Side-chain replacements in a nanobody against 4a-hydroxytetrahydrobiopterin dehydratase

The target was a eumetazoan 4a-hydroxytetrahydrobiopterin dehydratase, and the binder was a nanobody. All structures and binding effects described here were computed, not measured.

Target sequence: MTISAIWRFTGSANTASHSQKVVMILNEQQRKQLLQPLINKGWKMVEGRDAIRKNLQFKNFSEAFGFMTQVAMCAEKMNHHPEWFNVYNKIEVTLSSHDVNGLSERDVELASYIEKLSN

Starting nanobody: EVQLLESGGGEVQPGGSLRLSCAASGFTFGRNSMSWYRQAPGKQREWVSVIFLFGFTYYAESVKGRFTISRDNAKNTLYLQMSSLRAEDTAVYYCTSLVLVDRVTNEYVYYWGQGTLVTVKP

Predicted complex (target, then binder):
């Protein structure tokens, strides 16, 4: 699916910028080209939800918590936060955009940051 | 108010290069992802590339290795360096941004520029 927009002027008569209330759900092209690379790195679609999940394991609790702290700071800067569950050195991270009930570019960015930190 | 103004389009021979620019204003440029989309005559608009807040870049398979997205936060300008251009790259290219406009309500607005025409002659 392409992003479809009804044109609206967002400024003065001399500007051509356009805005719309957002359909942020990833379209088919974005899923093939943004999401599939994450799937290839071990992210999985959650059954029954438009969400991705990855299980991570660290050497010990300190490393798991340090990782979570780094992710939390990124999430706060983005105003976009994971669902996650931690027991000792294991973390289950689930990403979805609740405001649109599905996957958006924000989930891809946060997942990309998680991949950078855990590799 | 948010404004996005593309420039740098024009006619080019196959195998040539162009650099597109998008001057942005009215929002905190370095805190939002920026994207390029394109629309060829008679076709639906397609995603070309994104540069994320933290610098990650992604490309559509059709342009990977030939196009480079970048931005200069000091100049509030997004770029698309296009090389090895082909006839199928002929399109109007649009600069876009998904802008967080209200942190309390988590409201986002998707903005588009007017577009700049790239023509790759057969």

Residues are numbered sequentially along each chain, without an antibody numbering scheme.

In the starting design, CDR2 lay against the target's helices. Its F52 rested on target E105, V108 and E109, F54 on target C74, K77, M78 and E109, and F56 on target S112, Y113 and K116. Framework W47 met target Q29, Q33 and L34. CDR3 mostly faced loops, around target S19 to M24 and N79. This design was the first baseline, meaning the best design so far, from which each round started.

Round 1. F56Y and N106G gave a far poorer predicted binder. Tyrosine no longer touched target Y113, and glycine, having no side chain, gave up a CDR3 hydrogen bond to target N79. Binder F54 also lost contact with target K77 and M78. Either replacement could have been responsible, and neither was kept.

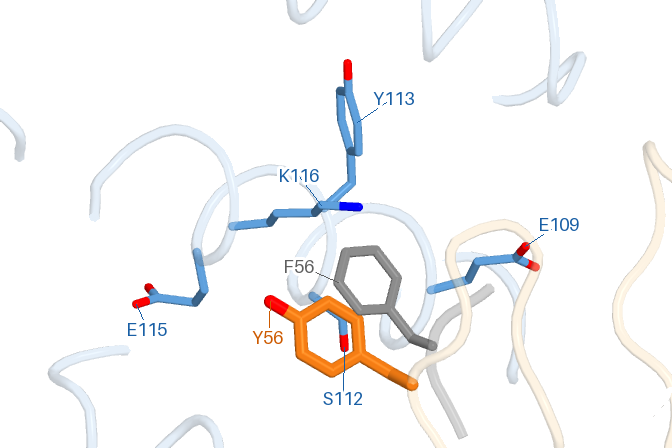
F56Y near target S112, Y113 and K116, with the old side chain gray, the new one orange and the target's residues blue. Dashes in these pictures mark polar contacts in a single prediction; the text goes by what most predictions agree on, which may be fewer bonds.

Round 2. With F52H and Y58P in CDR2, predicted binding was reduced. The smaller, more polar histidine left target E105. Proline stayed against target L34 but could not reproduce tyrosine's hydrogen bond to target S112, and its rigidity may have disturbed the backbone. The baseline stood.

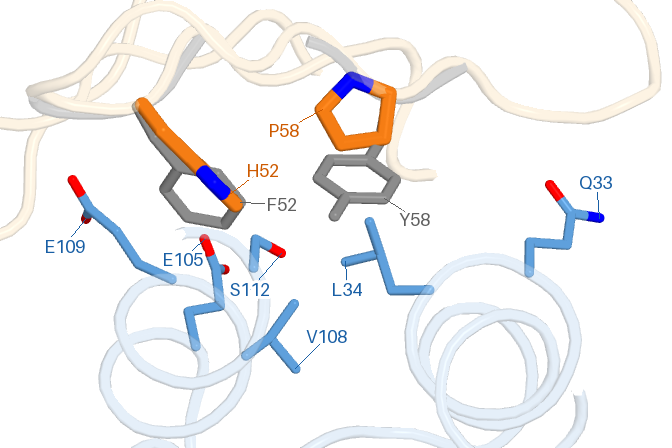
F52H and Y58P with target L34, E105, V108, E109 and S112.

Round 3. The pair F52Y and Y108R underperformed in silico and was dropped. Tyrosine added a hydrogen bond to target E105, and the CDR3 arginine bonded to the backbone of target M78 and N79. However, arginine lost the packing on target M24 and put a positive charge beside target R106, which plausibly outweighed the new bonds.

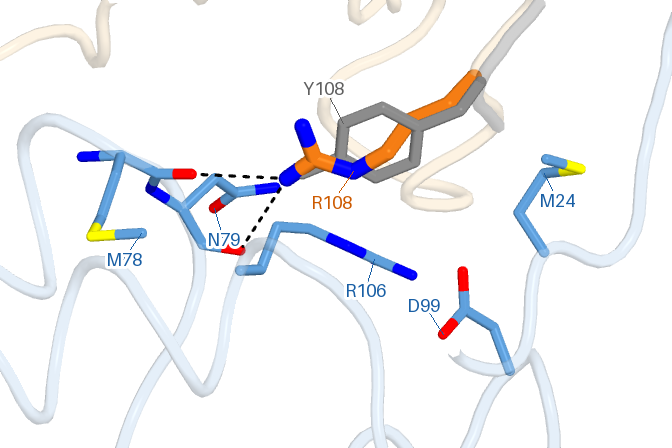
Y108R with target M24, M78, N79 and R106.

Round 4. V99T and Y108Q, both in CDR3, were predicted to weaken binding greatly. Threonine only grazed the target, while glutamine traded packing on target M24 for hydrogen bonds to target N79 and R106. The nanobody shifted, and its W47 left target Q29. Polar bonds again seemed a poor substitute for a ring, and the pair was discarded.

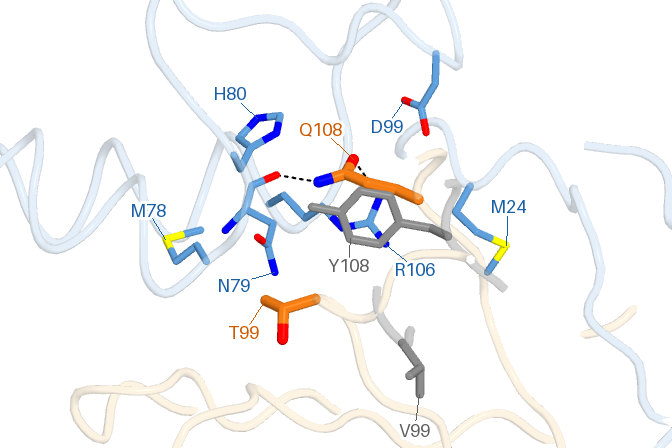
Y108Q and V99T with target M24, M78, N79 and R106.

Round 5. Y58L in CDR2 and L98Y in CDR3 made a poorer predicted binder. Leucine kept target L34 but lacked the hydroxyl that had bonded to target S112. The new tyrosine still touched target M24, but binder Y108 no longer did, perhaps through crowding. Neither was retained.

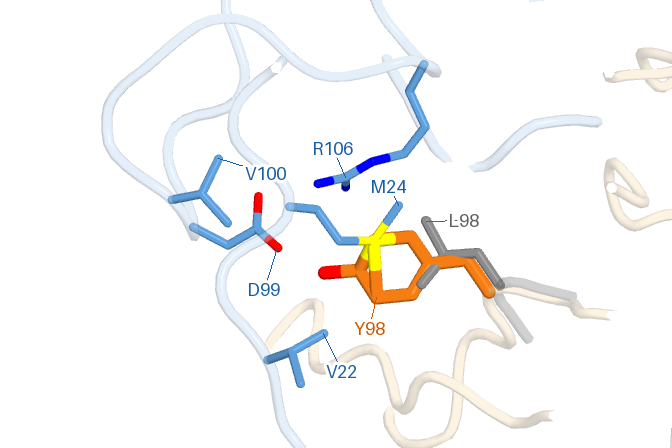
L98Y with target V22, M24 and R106.

Round 6. Combining F56Y with V109R reduced predicted binding, so the baseline remained. The CDR3 arginine settled on target S19, which valine had only brushed, but tyrosine lost target Y113 and K116. As in round 1, binder F54 left target K77 and M78, suggesting that the added hydroxyl unsettled CDR2.

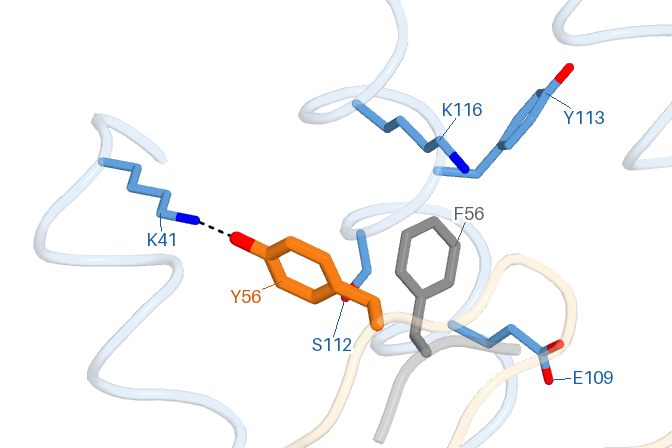
F56Y with target E109, S112, Y113 and K116.

Round 7. The design with L98K and Y111V in CDR3 was expected to be a much weaker binder and was set aside. Lysine kept target M24, reached target V22 and formed a salt bridge with target E105. The short valine lost tyrosine's contact with target S19. That loss, or the cost of partly burying lysine's charge, may have exceeded the gain.

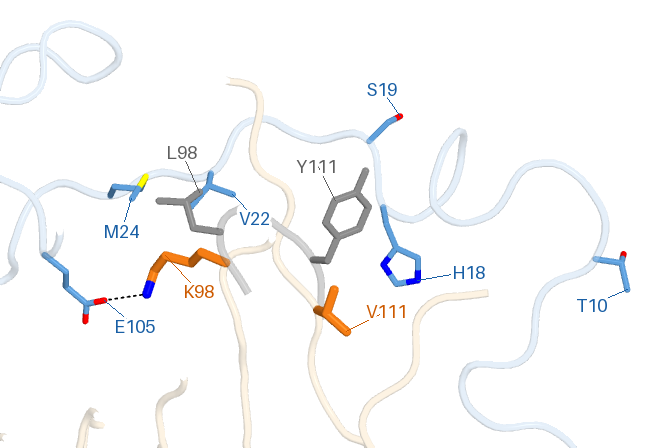
L98K and Y111V with target S19, V22, M24 and E105.

Round 8. After L53M and F56P in CDR2, predicted binding was essentially unchanged. Methionine, like leucine, leaned on target K77 and bonded through its backbone to target E109. Proline gave up nearly all of the ring's packing. New framework contacts with target F9, Q29 and Q33 may have compensated. The baseline stayed.

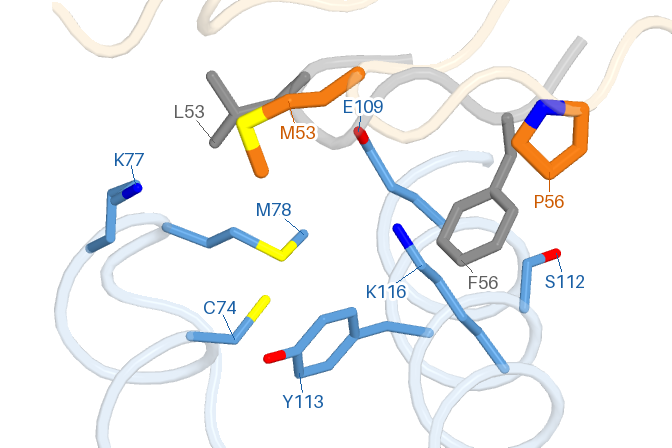
L53M and F56P with target K77, E109, S112, Y113 and K116.

Round 9. Y58F and Y108W gave a better predicted binder. Phenylalanine lost the hydrogen bond to target S112 but lay against target V108 as well as L34, a nonpolar patch suited to a bare ring. Tryptophan kept target M24 and R106, probably offering them a broader surface. Their separate effects were unknown, and both entered the baseline.

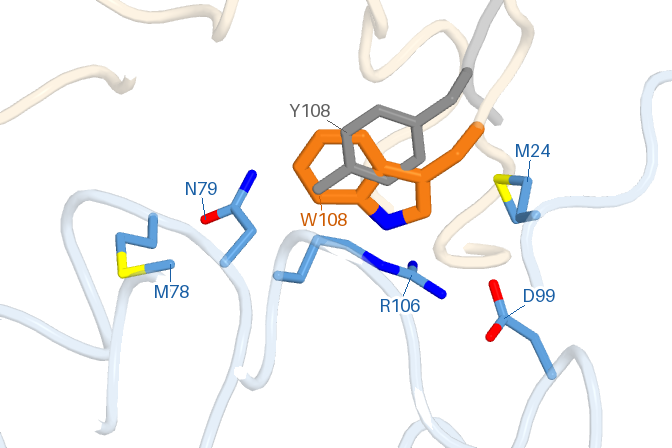
Y108W with target M24, M78 and R106.

Round 10. F52T and L53R underperformed the new baseline in silico. Threonine retained only target E109, losing target E105 and V108. Arginine added packing on target E109, apparently too little to offset the missing ring. Both were dropped.

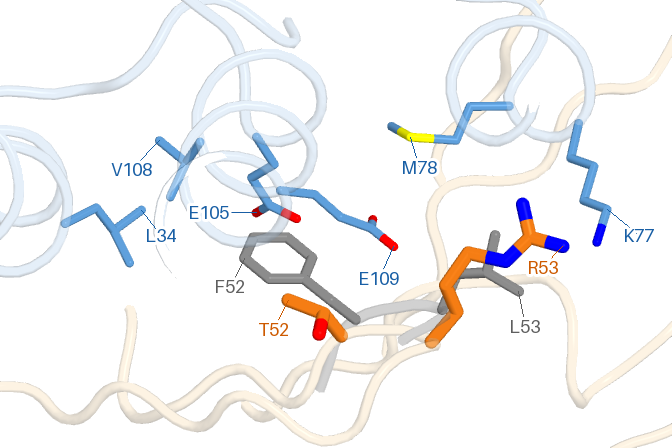
L53R and F52T with target K77, E105, V108 and E109.

Round 11. With F52H and Y111T, predicted binding was sharply reduced. Histidine again lost target E105, and binder F54 came away from target M78 and E109. Threonine, like valine earlier, made no lasting contact, suggesting that position 111 needed a larger side chain to reach target S19. The baseline held.

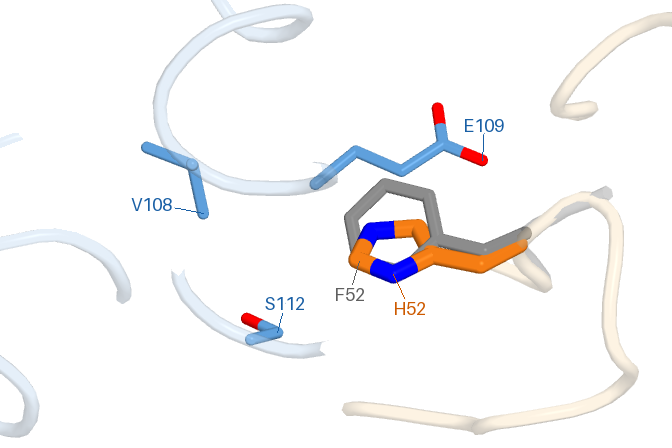
F52H with target V108, E109 and S112, the old binder laid onto the new pose.

Round 12. F56T and R103L produced a far poorer predicted binder, which was not kept. Threonine touched target S112 but lost Y113 and K116 on the same helix. In CDR3, leucine still rested on target N79 but lacked arginine's hydrogen bond to it. Since round 8 had tolerated losing the ring at 56, the missing arginine may have mattered.

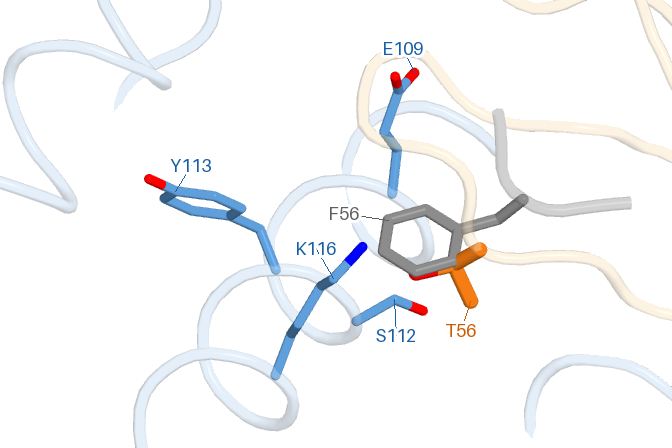
F56T with target S112, Y113 and K116.

Round 13. L100S and Y110D in CDR3 were predicted to weaken binding severely. Serine exchanged packing on target N79 for a hydrogen bond. Aspartate lost tyrosine's contact with target M24, touching target V22 and pairing backbones with target Q20 instead. The loss of nonpolar surface was a likely cause, and neither replacement went forward.

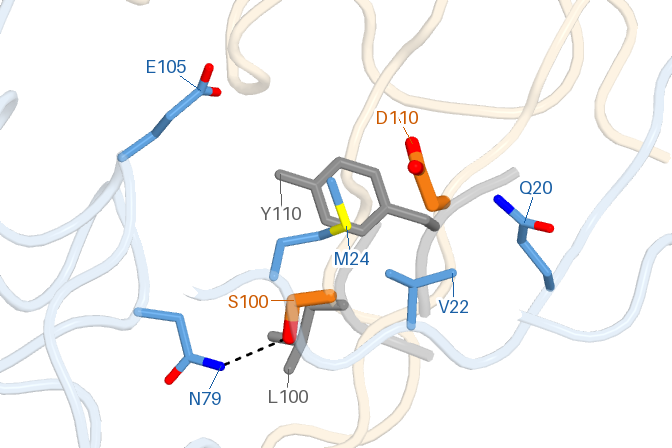
Y110D and L100S with target Q20, V22, M24 and N79.

Round 14. The design carrying F52V and L53A was expected to be a much weaker binder and was discarded. No reliable placement on the target emerged, so its contacts could not be read. Shrinking both neighbours may have removed too much of the surface facing target E105, V108 and E109.

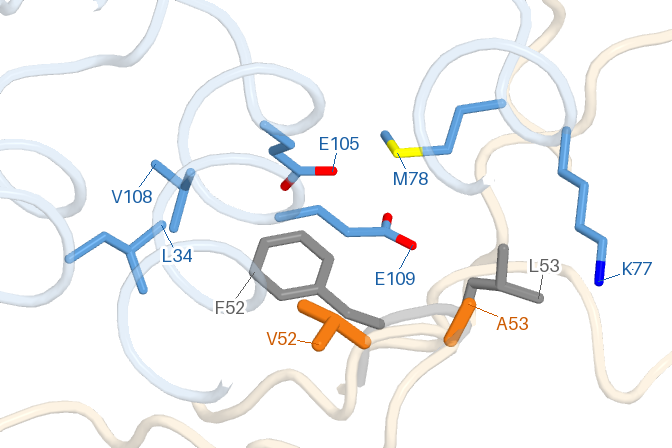
F52V and L53A with target E105, V108 and E109.

Round 15. R31E in CDR1 and L53K left predicted binding about unchanged. Glutamate formed a salt bridge with target K77, replacing arginine's hydrogen bond to that residue's backbone. The new lysine brought a like charge near the same K77, so the effects may have cancelled. The baseline was retained.

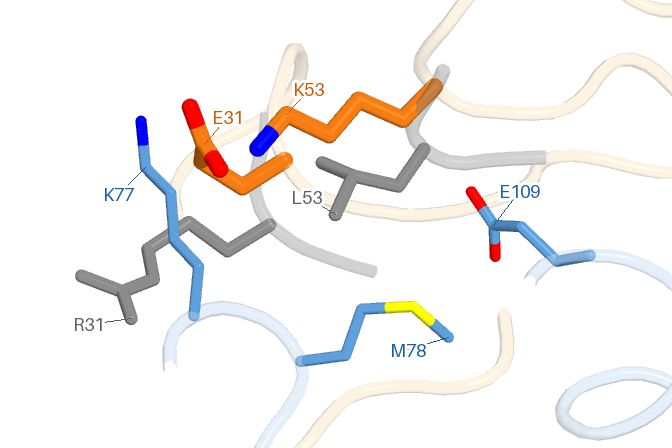
L53K and R31E with target K77, M78 and E109.

Round 16. With L53Q and V99T, predicted binding was improved, and both were carried forward. Glutamine kept the backbone hydrogen bond to target E109, and threonine, like valine, had no persistent contact with the target. The contacts did not explain the gain.

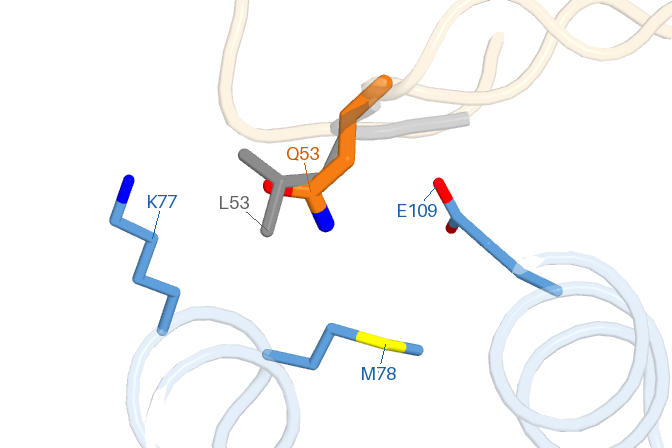
L53Q with target K77, M78 and E109.

The best design overall carried L53Q, Y58F, V99T and Y108W. It was a far better predicted binder than the start, with a confidently modelled interface.

Final nanobody: EVQLLESGGGEVQPGGSLRLSCAASGFTFGRNSMSWYRQAPGKQREWVSVIFQFGFTFYAESVKGRFTISRDNAKNTLYLQMSSLRAEDTAVYYCTSLTLVDRVTNEWVYYWGQGTLVTVKP

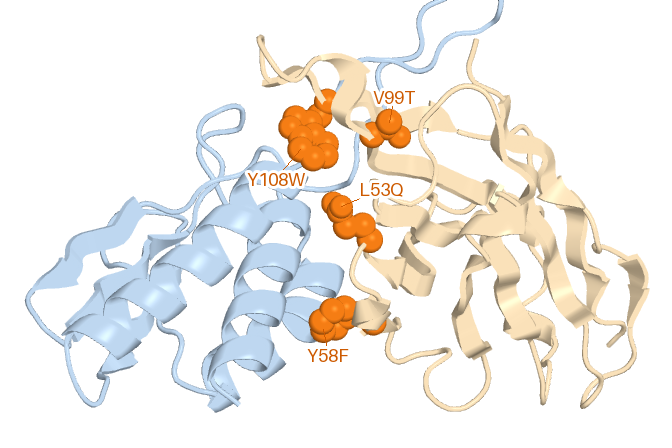
The whole final complex, with the target pale blue, the binder pale orange and the side chains that differ from the start as orange spheres.

Because replacements came in pairs, lessons about single positions remained inferences. Against the target's helices, the predictions favored an aromatic face made of binder W47, F52, F54, F56 and F58. Every design that replaced F52 fared worse, whereas F56 was once exchanged for proline without net cost. W47 and F54 were never varied. Position 53 bonded through its backbone and accepted several side chains, with glutamine in the best design.

In CDR3, the predictions favored tryptophan at 108 against target V23, M78 and R106, tyrosines at 110 and 111 against target M24 and S19, and leucines at 98 and 100. They also favored keeping binder R103 and N106 as hydrogen-bonding partners for target N79. The changes to avoid were shrinking F52, swapping CDR3 rings for small or polar side chains, and placing positive charge beside target R106. In these models, a new hydrogen bond or salt bridge seldom made up for lost aromatic packing.